# Changing a nanobody against an Acinetobacter baumannii LprI family protein

The target is a lysozyme inhibitor LprI family protein from Acinetobacter baumannii, or possibly one domain of it.

Target sequence: MNECYKKEVQKSDKKIMQVYTNYKNTLSANEQKNLLEVQRSWISYKMKQCNFEVASYGTIAGQLHAQCMINMNNRRINELKYMQDCGLESSSNFCMNYRPA

Starting nanobody, numbered sequentially along the chain: QVQLVESGGGLVQAGGSLRLSCAASGFTFDTAYFWWYRQAPGKEREWVAAILGSGGTTWYADSVKGRFTISRDNAKNTVYLQMNSLKPEDTAVYYCNVLALGLGGLGGDYWGQGTQVTVSA

This is the structural model for those sequences.
């Protein structure tokens, strides 16, 4: 059971890194540096949030933590894809103001 | 308490190799995300490599891709940076960094003291 969830987190980490890399590759060198700082800050937030959510649980905390990590990765994947699509449309910064929920 | 202890630095000629180690304790190693950073004299600290999760998803700065390999040994709670084809430009203090569960919500971003790597021409 625990090994299964570890493999699911690994797959999720690979997917978000692929999505991040796809977006990064559309950006200038300065933008890539800034995106790395943003993404690292987001990873820190994710870790703290998921640790907070499972702090009171005992033996099932590992499973719940993995679920939290995967769910947060999926939401971030959607955000990264949205930002890439907005940048490729390039005629307006306006689309960043209408971020999906 | 979270502790990171780097080792393996030293003086090496250009073209040589070094393997850095980062021994970690005081947190759940398997789900922690590790970074290597470096700082050359007079320059800003720069990111070098990352290894995410227990499955070892890896990511590298363009300046070291193909020459450096980050890895982890979960049984030893240790992260490694294998540095091959070293150049004088790689001279820096190398830092291990972890984003991990801290004690009582105080954790998340911990740094080692660093290990010096010097690459002579």
């Amino acid at each position: 059971m625990n090994e299964c969830y570890k493999k699911e987190v690994q797959k999720s980490d690979k997917k978000i890194m692929q999505v991040y890399t796809n977006y990064k590759n559309t950006l200038s060198a300065n933008e890539q540096k800034n995106l790395l700082e943003v993404q690292r800050s987001w990873i820190s937030y994710k870790m703290k949030q998921c640790n907070f959510e499972v702090a009171s649980y005992g033996t099932i905390a590992g499973q719940l933590h993995a679920q939290c990590m995967i769910n947060m990765n999926n939401r971030r994947i959607n955000e990264l894809k949205y930002m890439q699509d907005c940048g490729l449309e390039s005629s307006s910064n306006f689309c960043m103001n209408y971020r999906p929920a | 308490q979270v502790q990171l202890v780097e080792s393996g630095g030293g003086l090496v000629q250009a073209g040589g190799s070094l393997r850095l180690s980062c021994a970690a304790s005081g947190f759940t190693f398997d789900t922690a995300y590790f970074w290597w950073y470096r700082q050359a004299p007079g320059k800003e600290r720069e990111w070098v490599a990352a290894i995410l999760g227990s499955g070892g998803t890896t990511w590298y700065a363009d300046s070291v891709k193909g020459r450096f390999t980050i890895s982890r040994d979960n049984a030893k709670n240790t992260v490694y940076l294998q540095m091959n084809s070293l150049k004088p430009e790689d001279t820096a203090v190398y830092y291990c960094n972890v984003l991990a569960l801290g004690l009582g919500g105080l954790g998340g971003d911990y740094w080692g003291q660093g290990t010096q790597v010097t690459v002579s021409a």

All structures and binding effects described here are computed predictions, not experimental measurements.

## Step 1: tyrosine in place of Thr31, lysine in place of Leu52

Computed binding goes down sharply against the starting design, which remains the running best. The nanobody's Thr31 (CDR1) only grazes target Met47, as its Leu52 (CDR2) does target Asp13. The variant has no reliable pose, and these light contacts do not explain the result.

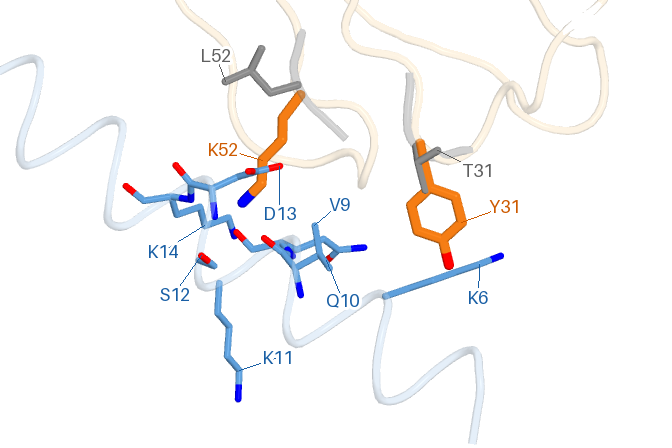
Tyr31 and Lys52 overlaid on the earlier pose near target Lys6, Gln10 and Asp13, with old side chains gray, new ones orange and target residues blue. Here and below, any dashes link polar atoms that lie close in one sampled model; the discussion ignores those that don't recur across predictions.

## Step 2: glycine in place of Asp30, phenylalanine in place of Tyr33

This CDR1 pair brings a large predicted loss. Asp30 forms a salt bridge with target Lys6, while Tyr33 hydrogen-bonds to target Asp13 and Lys46 and rests against Ile43 and Met69. The replacements cannot make those polar bonds, and no dependable pose emerges.

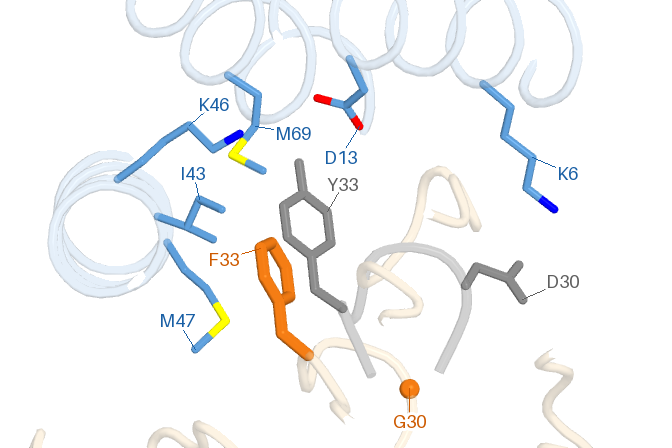
Gly30 and Phe33 with target Lys6, Asp13 and Lys46.

## Step 3: glycine in place of Tyr33, arginine in place of Gly55

These changes are expected to reduce affinity greatly. Glycine removes both the ring and the hydroxyl of Tyr33, while arginine adds bulk and charge where CDR2 just brushes target Gln10. With the pose uncertain, either could be responsible.

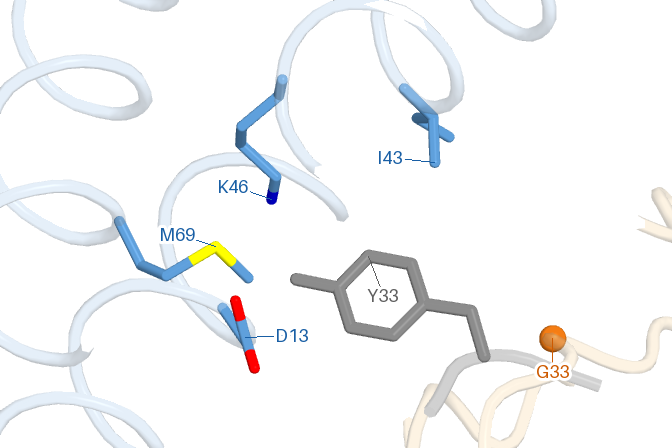
Gly33 with target Asp13, Ile43, Lys46 and Met69.

## Step 4: glutamate in place of Tyr33, tyrosine in place of Trp35, lysine in place of Gly53, glutamate in place of Asn97

The set is predicted to be very harmful, and its placement is unresolved. Glu33 could in principle pair with target Lys46, but might be repelled by neighbouring Asp13. Tyr35 offers less surface than the tryptophan lying against target Arg40 and Ile43. Gly53 barely meets target Asp13, and Asn97 (CDR3) has no stable contact.

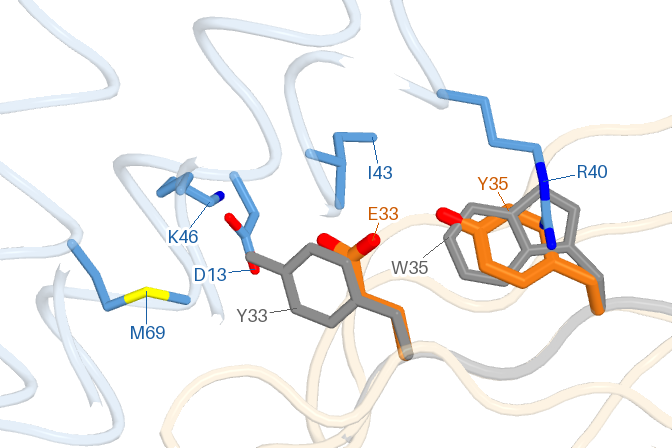
Glu33 and Tyr35 overlaid on the earlier pose beside target Asp13, Arg40, Ile43 and Lys46.

## Step 5: glutamine in place of Tyr33, glycine in place of Trp59

Computed binding again goes down steeply, with no trustworthy pose. Glutamine can form hydrogen bonds but lacks a ring, and glycine strips away the CDR2 indole that covers target Met17 and Tyr20. Losing two aromatic surfaces probably costs considerable packing.

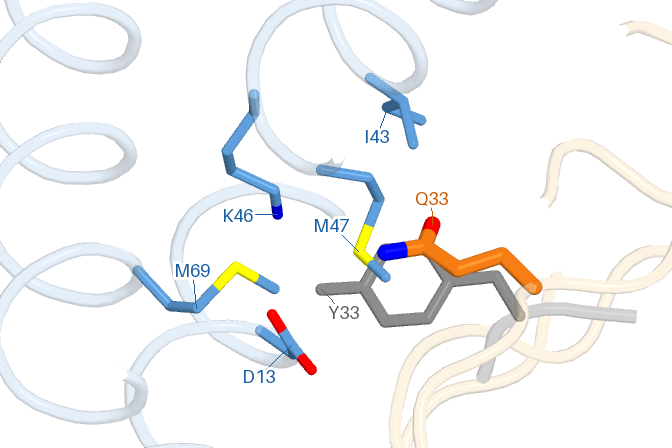
Gln33 with target Asp13, Ile43, Lys46 and Met69.

## Step 6: phenylalanine in place of Tyr33

This single change is expected to reduce affinity. Only the hydroxyl is removed, yet the pose becomes uncertain. The hydrogen bonds to target Asp13 and Lys46 therefore appear to matter, and a ring alone seems insufficient at this partly polar site.

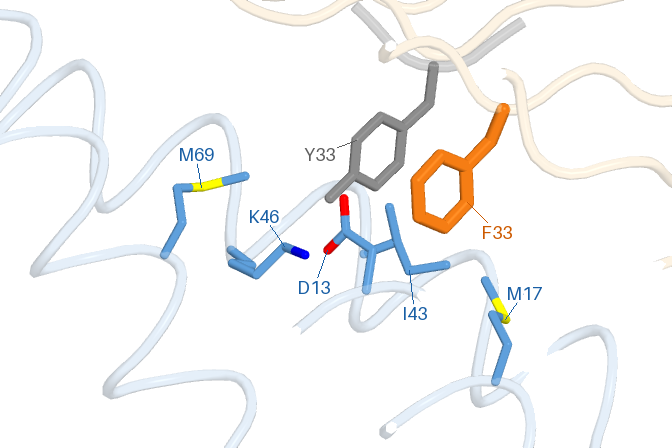
Phe33 with target Asp13, Ile43, Lys46 and Met69.

## Step 7: glutamine in place of Asp30, tyrosine in place of Leu99

The result is a predicted loss, without a reliable pose. Neutral glutamine gives up the charge pairing with target Lys6. In CDR3, tyrosine may be too bulky where Leu99 fits against target Ser44, although the two effects cannot be separated.

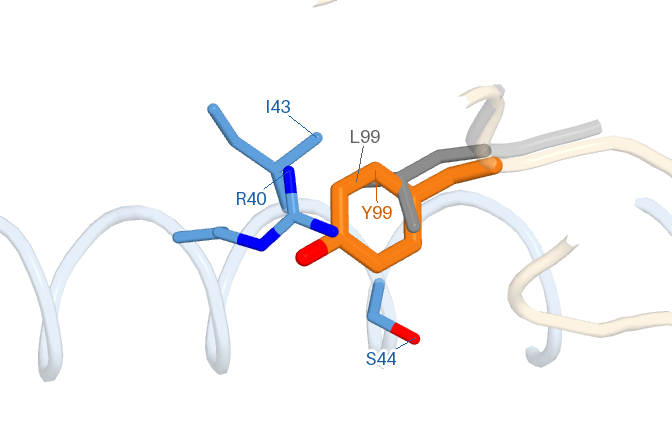
Tyr99 overlaid on the earlier pose near target Arg40, Ile43 and Ser44.

## Step 8: aspartate in place of Tyr33, phenylalanine in place of Trp35

Together these are predicted to be harmful, and the binding position is unclear. Aspartate is short and shares the charge of target Asp13. Phenylalanine keeps position 35 aromatic but has less area to lay against target Arg40 and Ile43.

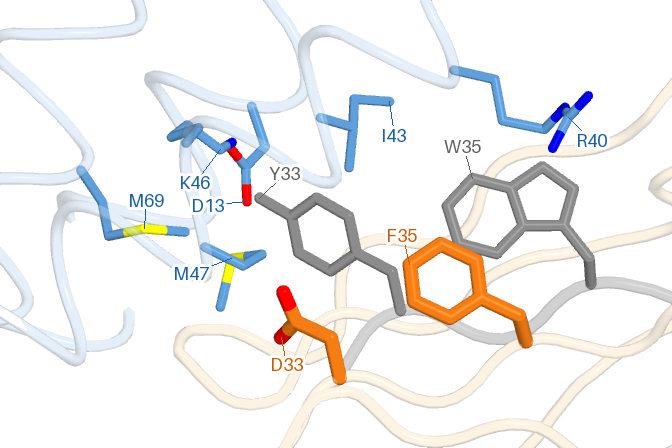
Asp33 and Phe35 with target Asp13, Arg40, Ile43 and Lys46.

## Step 9: phenylalanine in place of Tyr33, alanine in place of Ser54

Computed binding goes down, with no settled pose. Both changes delete a hydroxyl, that of Ser54 (CDR2) being hydrogen-bonded to target Gln10. Phe33 alone gives a comparable predicted loss, so little can be said about alanine.

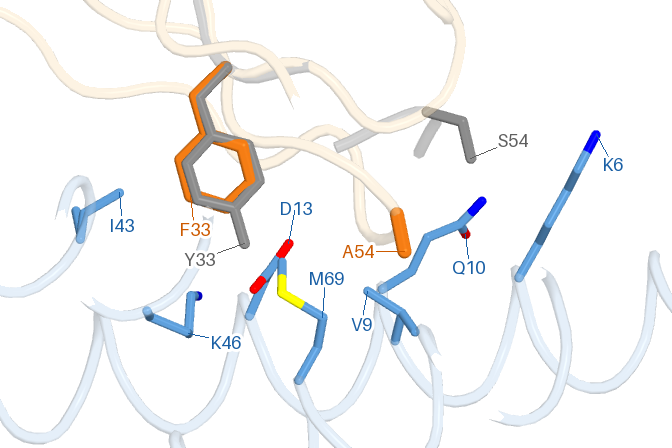
Phe33 and Ala54 overlaid on the earlier pose near target Gln10, Asp13 and Lys46.

## Step 10: tyrosine in place of Thr31, tyrosine in place of Ser54

This pair is expected to enhance affinity and becomes the running best. Tyr31 settles against target His65, where threonine only skimmed Met47. Tyr54 lies along target Lys6, Val9 and Gln10, with a backbone hydrogen bond to Gln10. The rings probably help by covering helix surface that the small residues leave open. Since Tyr31 is accommodated here, Lys52 becomes the likelier cause of the predicted loss in step 1.

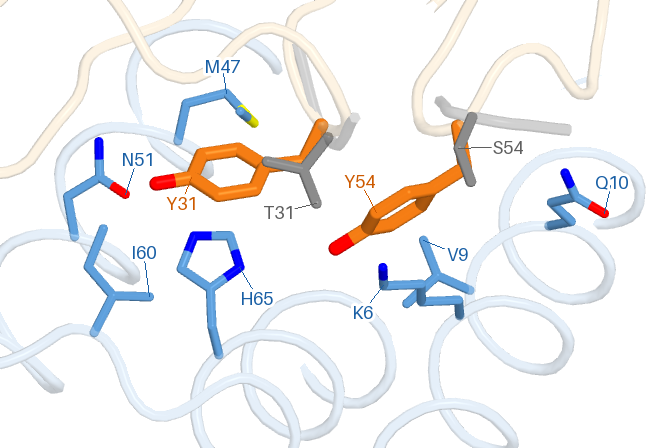
Tyr31 and Tyr54 with target Lys6, Val9, Gln10 and His65.

## Step 11: glutamate in place of Tyr54, arginine in place of Thr57

These CDR2 changes give a large predicted loss and no credible pose. Glutamate gives up the ring just placed on the target helix. Thr57 nestles against target Asp13, Lys14 and Met17, where arginine might be crowded or repelled by the lysine.

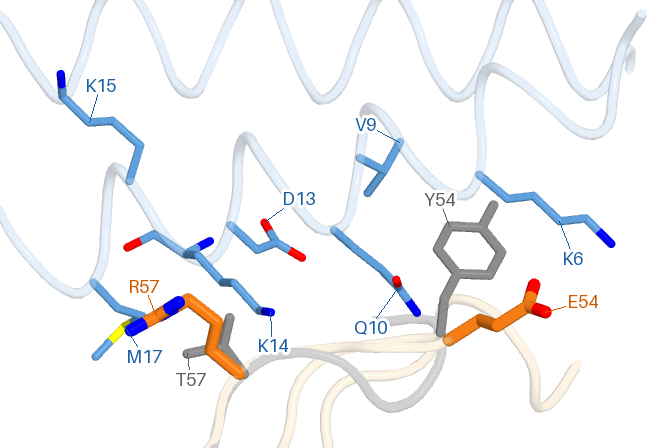
Glu54 and Arg57 overlaid on the earlier pose near target Gln10, Asp13, Lys14 and Met17.

## Step 12: glutamate in place of Leu103

The change is predicted to be harmless, with no clear benefit, and is not kept. Neither side chain at this CDR3 position holds a steady contact, which probably explains the tolerance. Elsewhere, the nanobody's Thr57 gains a hydrogen bond to the backbone of target Gln10.

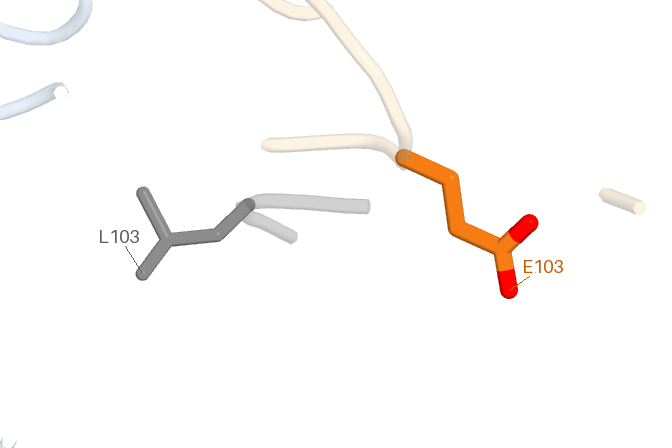
Glu103 with the old binder overlaid on the new pose and no target residue near enough to draw.

## Step 13: glutamate in place of Asp30, isoleucine in place of Tyr31, lysine in place of Leu52, aspartate in place of Gly107

This combination is expected to reduce affinity severely, and its pose is undetermined. Glu30 keeps the charge that pairs with target Lys6, but Ile31 removes the ring from target His65. Leu52 now sits against target Asp13 and Met17, where burying a lysine could be costly. Gly107 (CDR3) hardly reaches target Lys48.

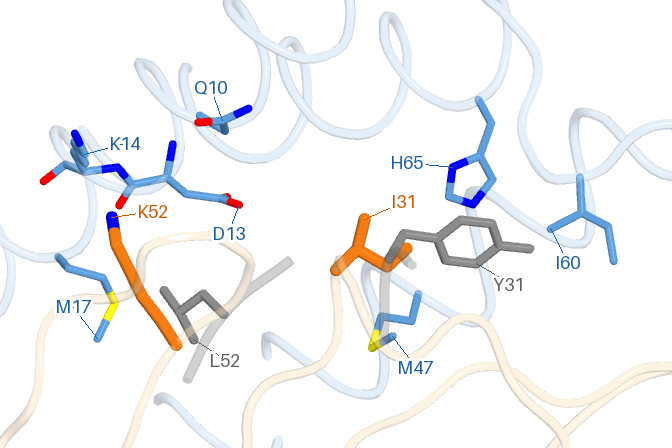
Ile31 and Lys52 with target Asp13, Met17 and His65.

## Step 14: glycine in place of Leu101

Computed binding goes up, and Gly101 joins the running best. Leucine by now only grazes target Asn51, and glycine only grazes Met47 and Asn51. The contacts do not explain the predicted gain; perhaps CDR3 settles more easily without this side chain.

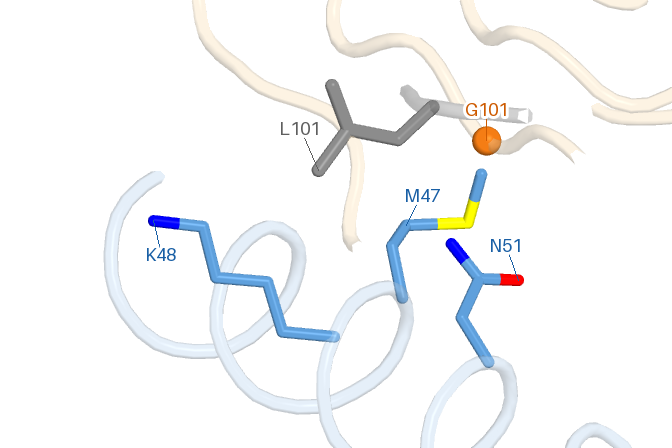
Gly101 with target Met47, Lys48 and Asn51.

## Step 15: leucine in place of Gly56, tyrosine in place of Trp59, methionine in place of Gly101, glutamine in place of Gly107

The four changes are predicted to be harmful overall. Leu56 adds packing on target Gln10, and Met101 on target Asn51 and His65, while Gln107 finds no steady partner. Tyr59 keeps target Met17 and hydrogen-bonds to the backbone of Lys14, but loses tryptophan's contacts with Tyr20 and Leu36.

Elsewhere, the nanobody's Tyr31 trades packing on target His65 for a hydrogen bond to Asp13. Its Thr57 leaves target Asp13, and its Asp62 loses a salt bridge to target Lys24. The new contacts apparently do not repay those lost.

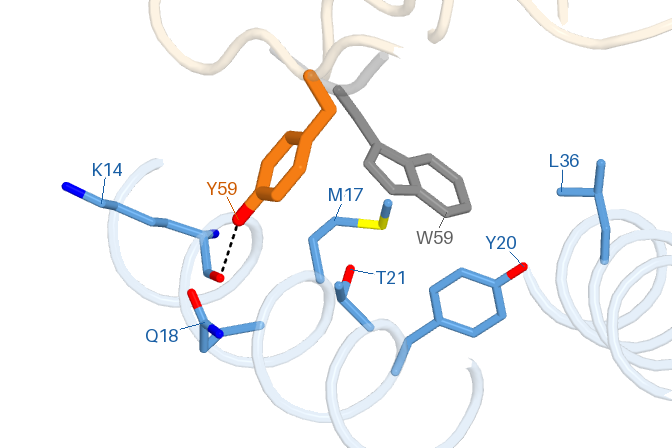
Tyr59 with target Lys14, Met17, Tyr20 and Leu36.

## Step 16: aspartate in place of Thr28, isoleucine in place of Thr57, histidine in place of Ala100, proline in place of Gly102

The outcome is a predicted gain, and all four changes enter the running best. In CDR1, Asp28 forms a salt bridge with target Lys6, where threonine had no stable partner. Ile57 gives up threonine's hydrogen bonds to the target backbone but extends its packing from Asp13 and Lys14 to hydrophobic Met17. In CDR3, two glancing contacts become firmer: His100 makes a backbone hydrogen bond with target Asn51, and Pro102 rests on target His65.

The pose also shifts. The nanobody's Tyr31 leaves target Met47, reaches Lys6, and hydrogen-bonds to His65 and the Ala66 backbone. Framework Tyr37 stops packing on target Arg40, and framework Glu44 loses its salt bridge to target Lys33. No single change can take the credit.

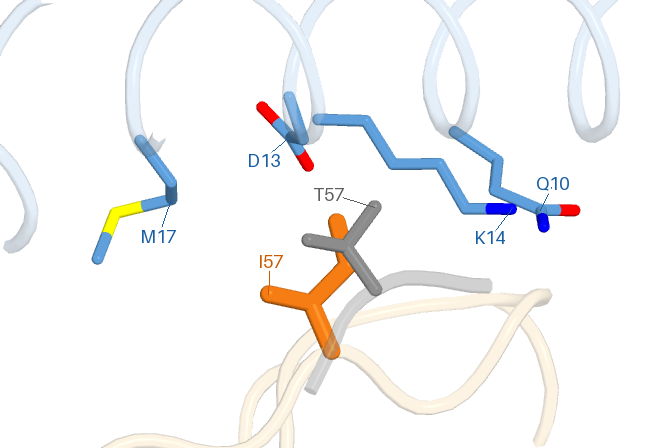
Ile57 with target Gln10, Asp13, Lys14 and Met17.

## Step 17: threonine in place of Tyr31, serine in place of Tyr54

Restoring these starting residues is expected to reduce affinity. Thr31 keeps only target Lys6, losing Val9, His65 and Ala66. Ser54 hydrogen-bonds to target Gln10 but lacks the ring's coverage of Lys6, Lys7 and Gln10. This supports the value of the tyrosines as a pair.

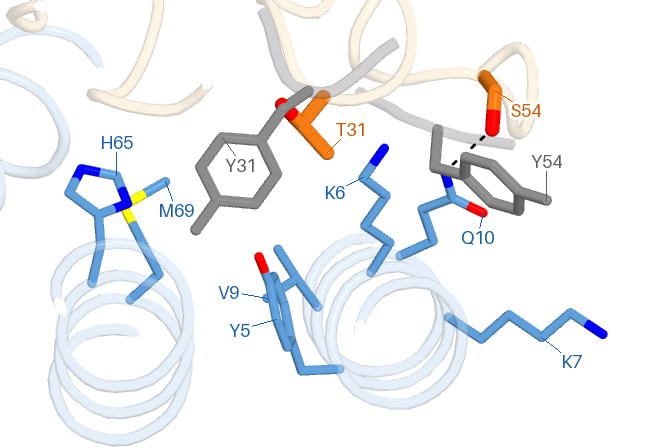
Thr31 and Ser54 with target Lys6, Val9, Gln10 and His65.

## Step 18: valine in place of Tyr31, threonine in place of Trp59

Computed binding goes down. Val31 barely reaches target Met47 and His65. Thr59 retains only target Met17, whereas tryptophan also spans Tyr20, Leu36, Gln39, Arg40 and Ile43.

The pose shifts, and the nanobody's Asp30 replaces Asp28 as the partner of target Lys6. Its Tyr37 and Glu44 recover their earlier contacts, while its Trp47 leaves target Arg40 and its Asp109 stops packing on target Lys48. This rearrangement seems unable to make up for two missing rings.

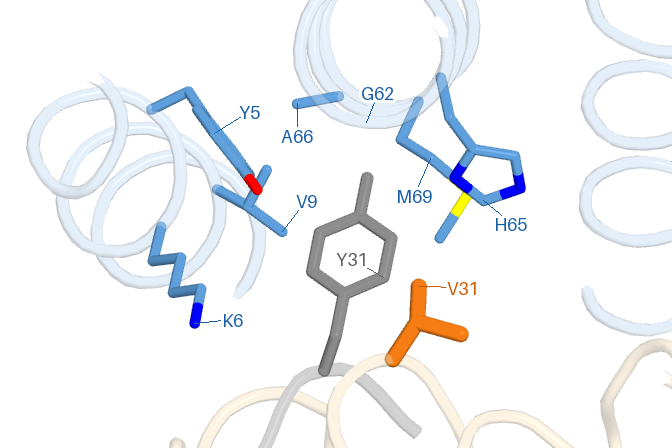
Val31 with target Lys6, Val9, His65 and Ala66.

## Step 19: aspartate in place of Tyr33, methionine in place of Leu52, phenylalanine in place of Leu99, tyrosine in place of Asp109

A large predicted loss follows, with no dependable pose. Beyond removing Tyr33, the set enlarges Leu99, which fits against target Ser44 and Met47, and removes the charge that pairs Asp109 (CDR3) with target Lys48. Leu52 only brushes target Met17 and Ile43, and methionine's effect is unknown.

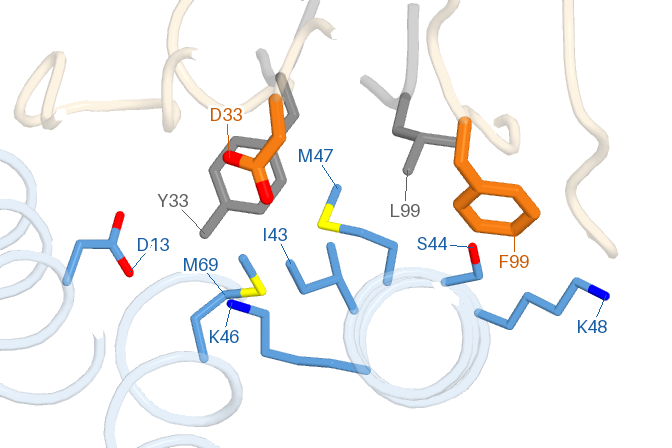
Asp33 and Phe99 with target Asp13, Ser44, Lys46 and Met47.

## The overall best design

The design from step 16 is the best, with a confidently modelled interface and a large predicted gain over the start. It carries Asp28, Tyr31, Tyr54, Ile57, His100, Gly101 and Pro102.

Final sequence: QVQLVESGGGLVQAGGSLRLSCAASGFDFDYAYFWWYRQAPGKEREWVAAILGYGGITWYADSVKGRFTISRDNAKNTVYLQMNSLKPEDTAVYYCNVLHGPLGGLGGDYWGQGTQVTVSA

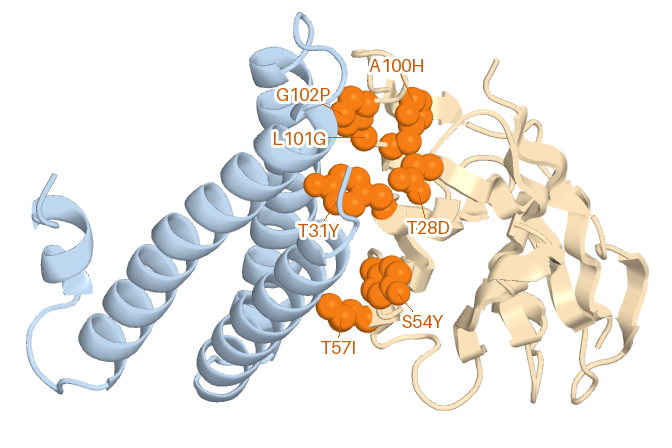
The final complex, with the target pale blue, the nanobody pale orange and side chains that differ from the start as orange spheres.

## What this target wants from a binder

The predictions favor broad aromatic coverage of the target's helices. Tyr33 is the clearest requirement, combining a ring against target Ile43, Met47 and Met69 with a hydroxyl for Asp13 and Lys46. Every variant replacing it has lower computed binding. Tyrosines at 31 and 54 are favored together, covering the target around Lys6, Gln10 and His65. Trp35, Trp47 and Trp59 cover the stretch from target Met17 to Ile43, and Tyr37 hydrogen-bonds to target Arg40.

Around this core, the best model pairs Asp28 and Asp109 with target Lys6 and Lys48, and uses hydrophobic residues at 57 and 99. In CDR3, glycine is favored over leucine at 101, flanked by His100 and Pro102, which meet target Asn51 and His65.

The predictions argue against replacing Tyr33, even with phenylalanine. More tentatively, since the evidence comes from combined changes, they disfavor shrinking the other interface rings, placing lysine at 52 or arginine at 57, and putting an aromatic residue at 99.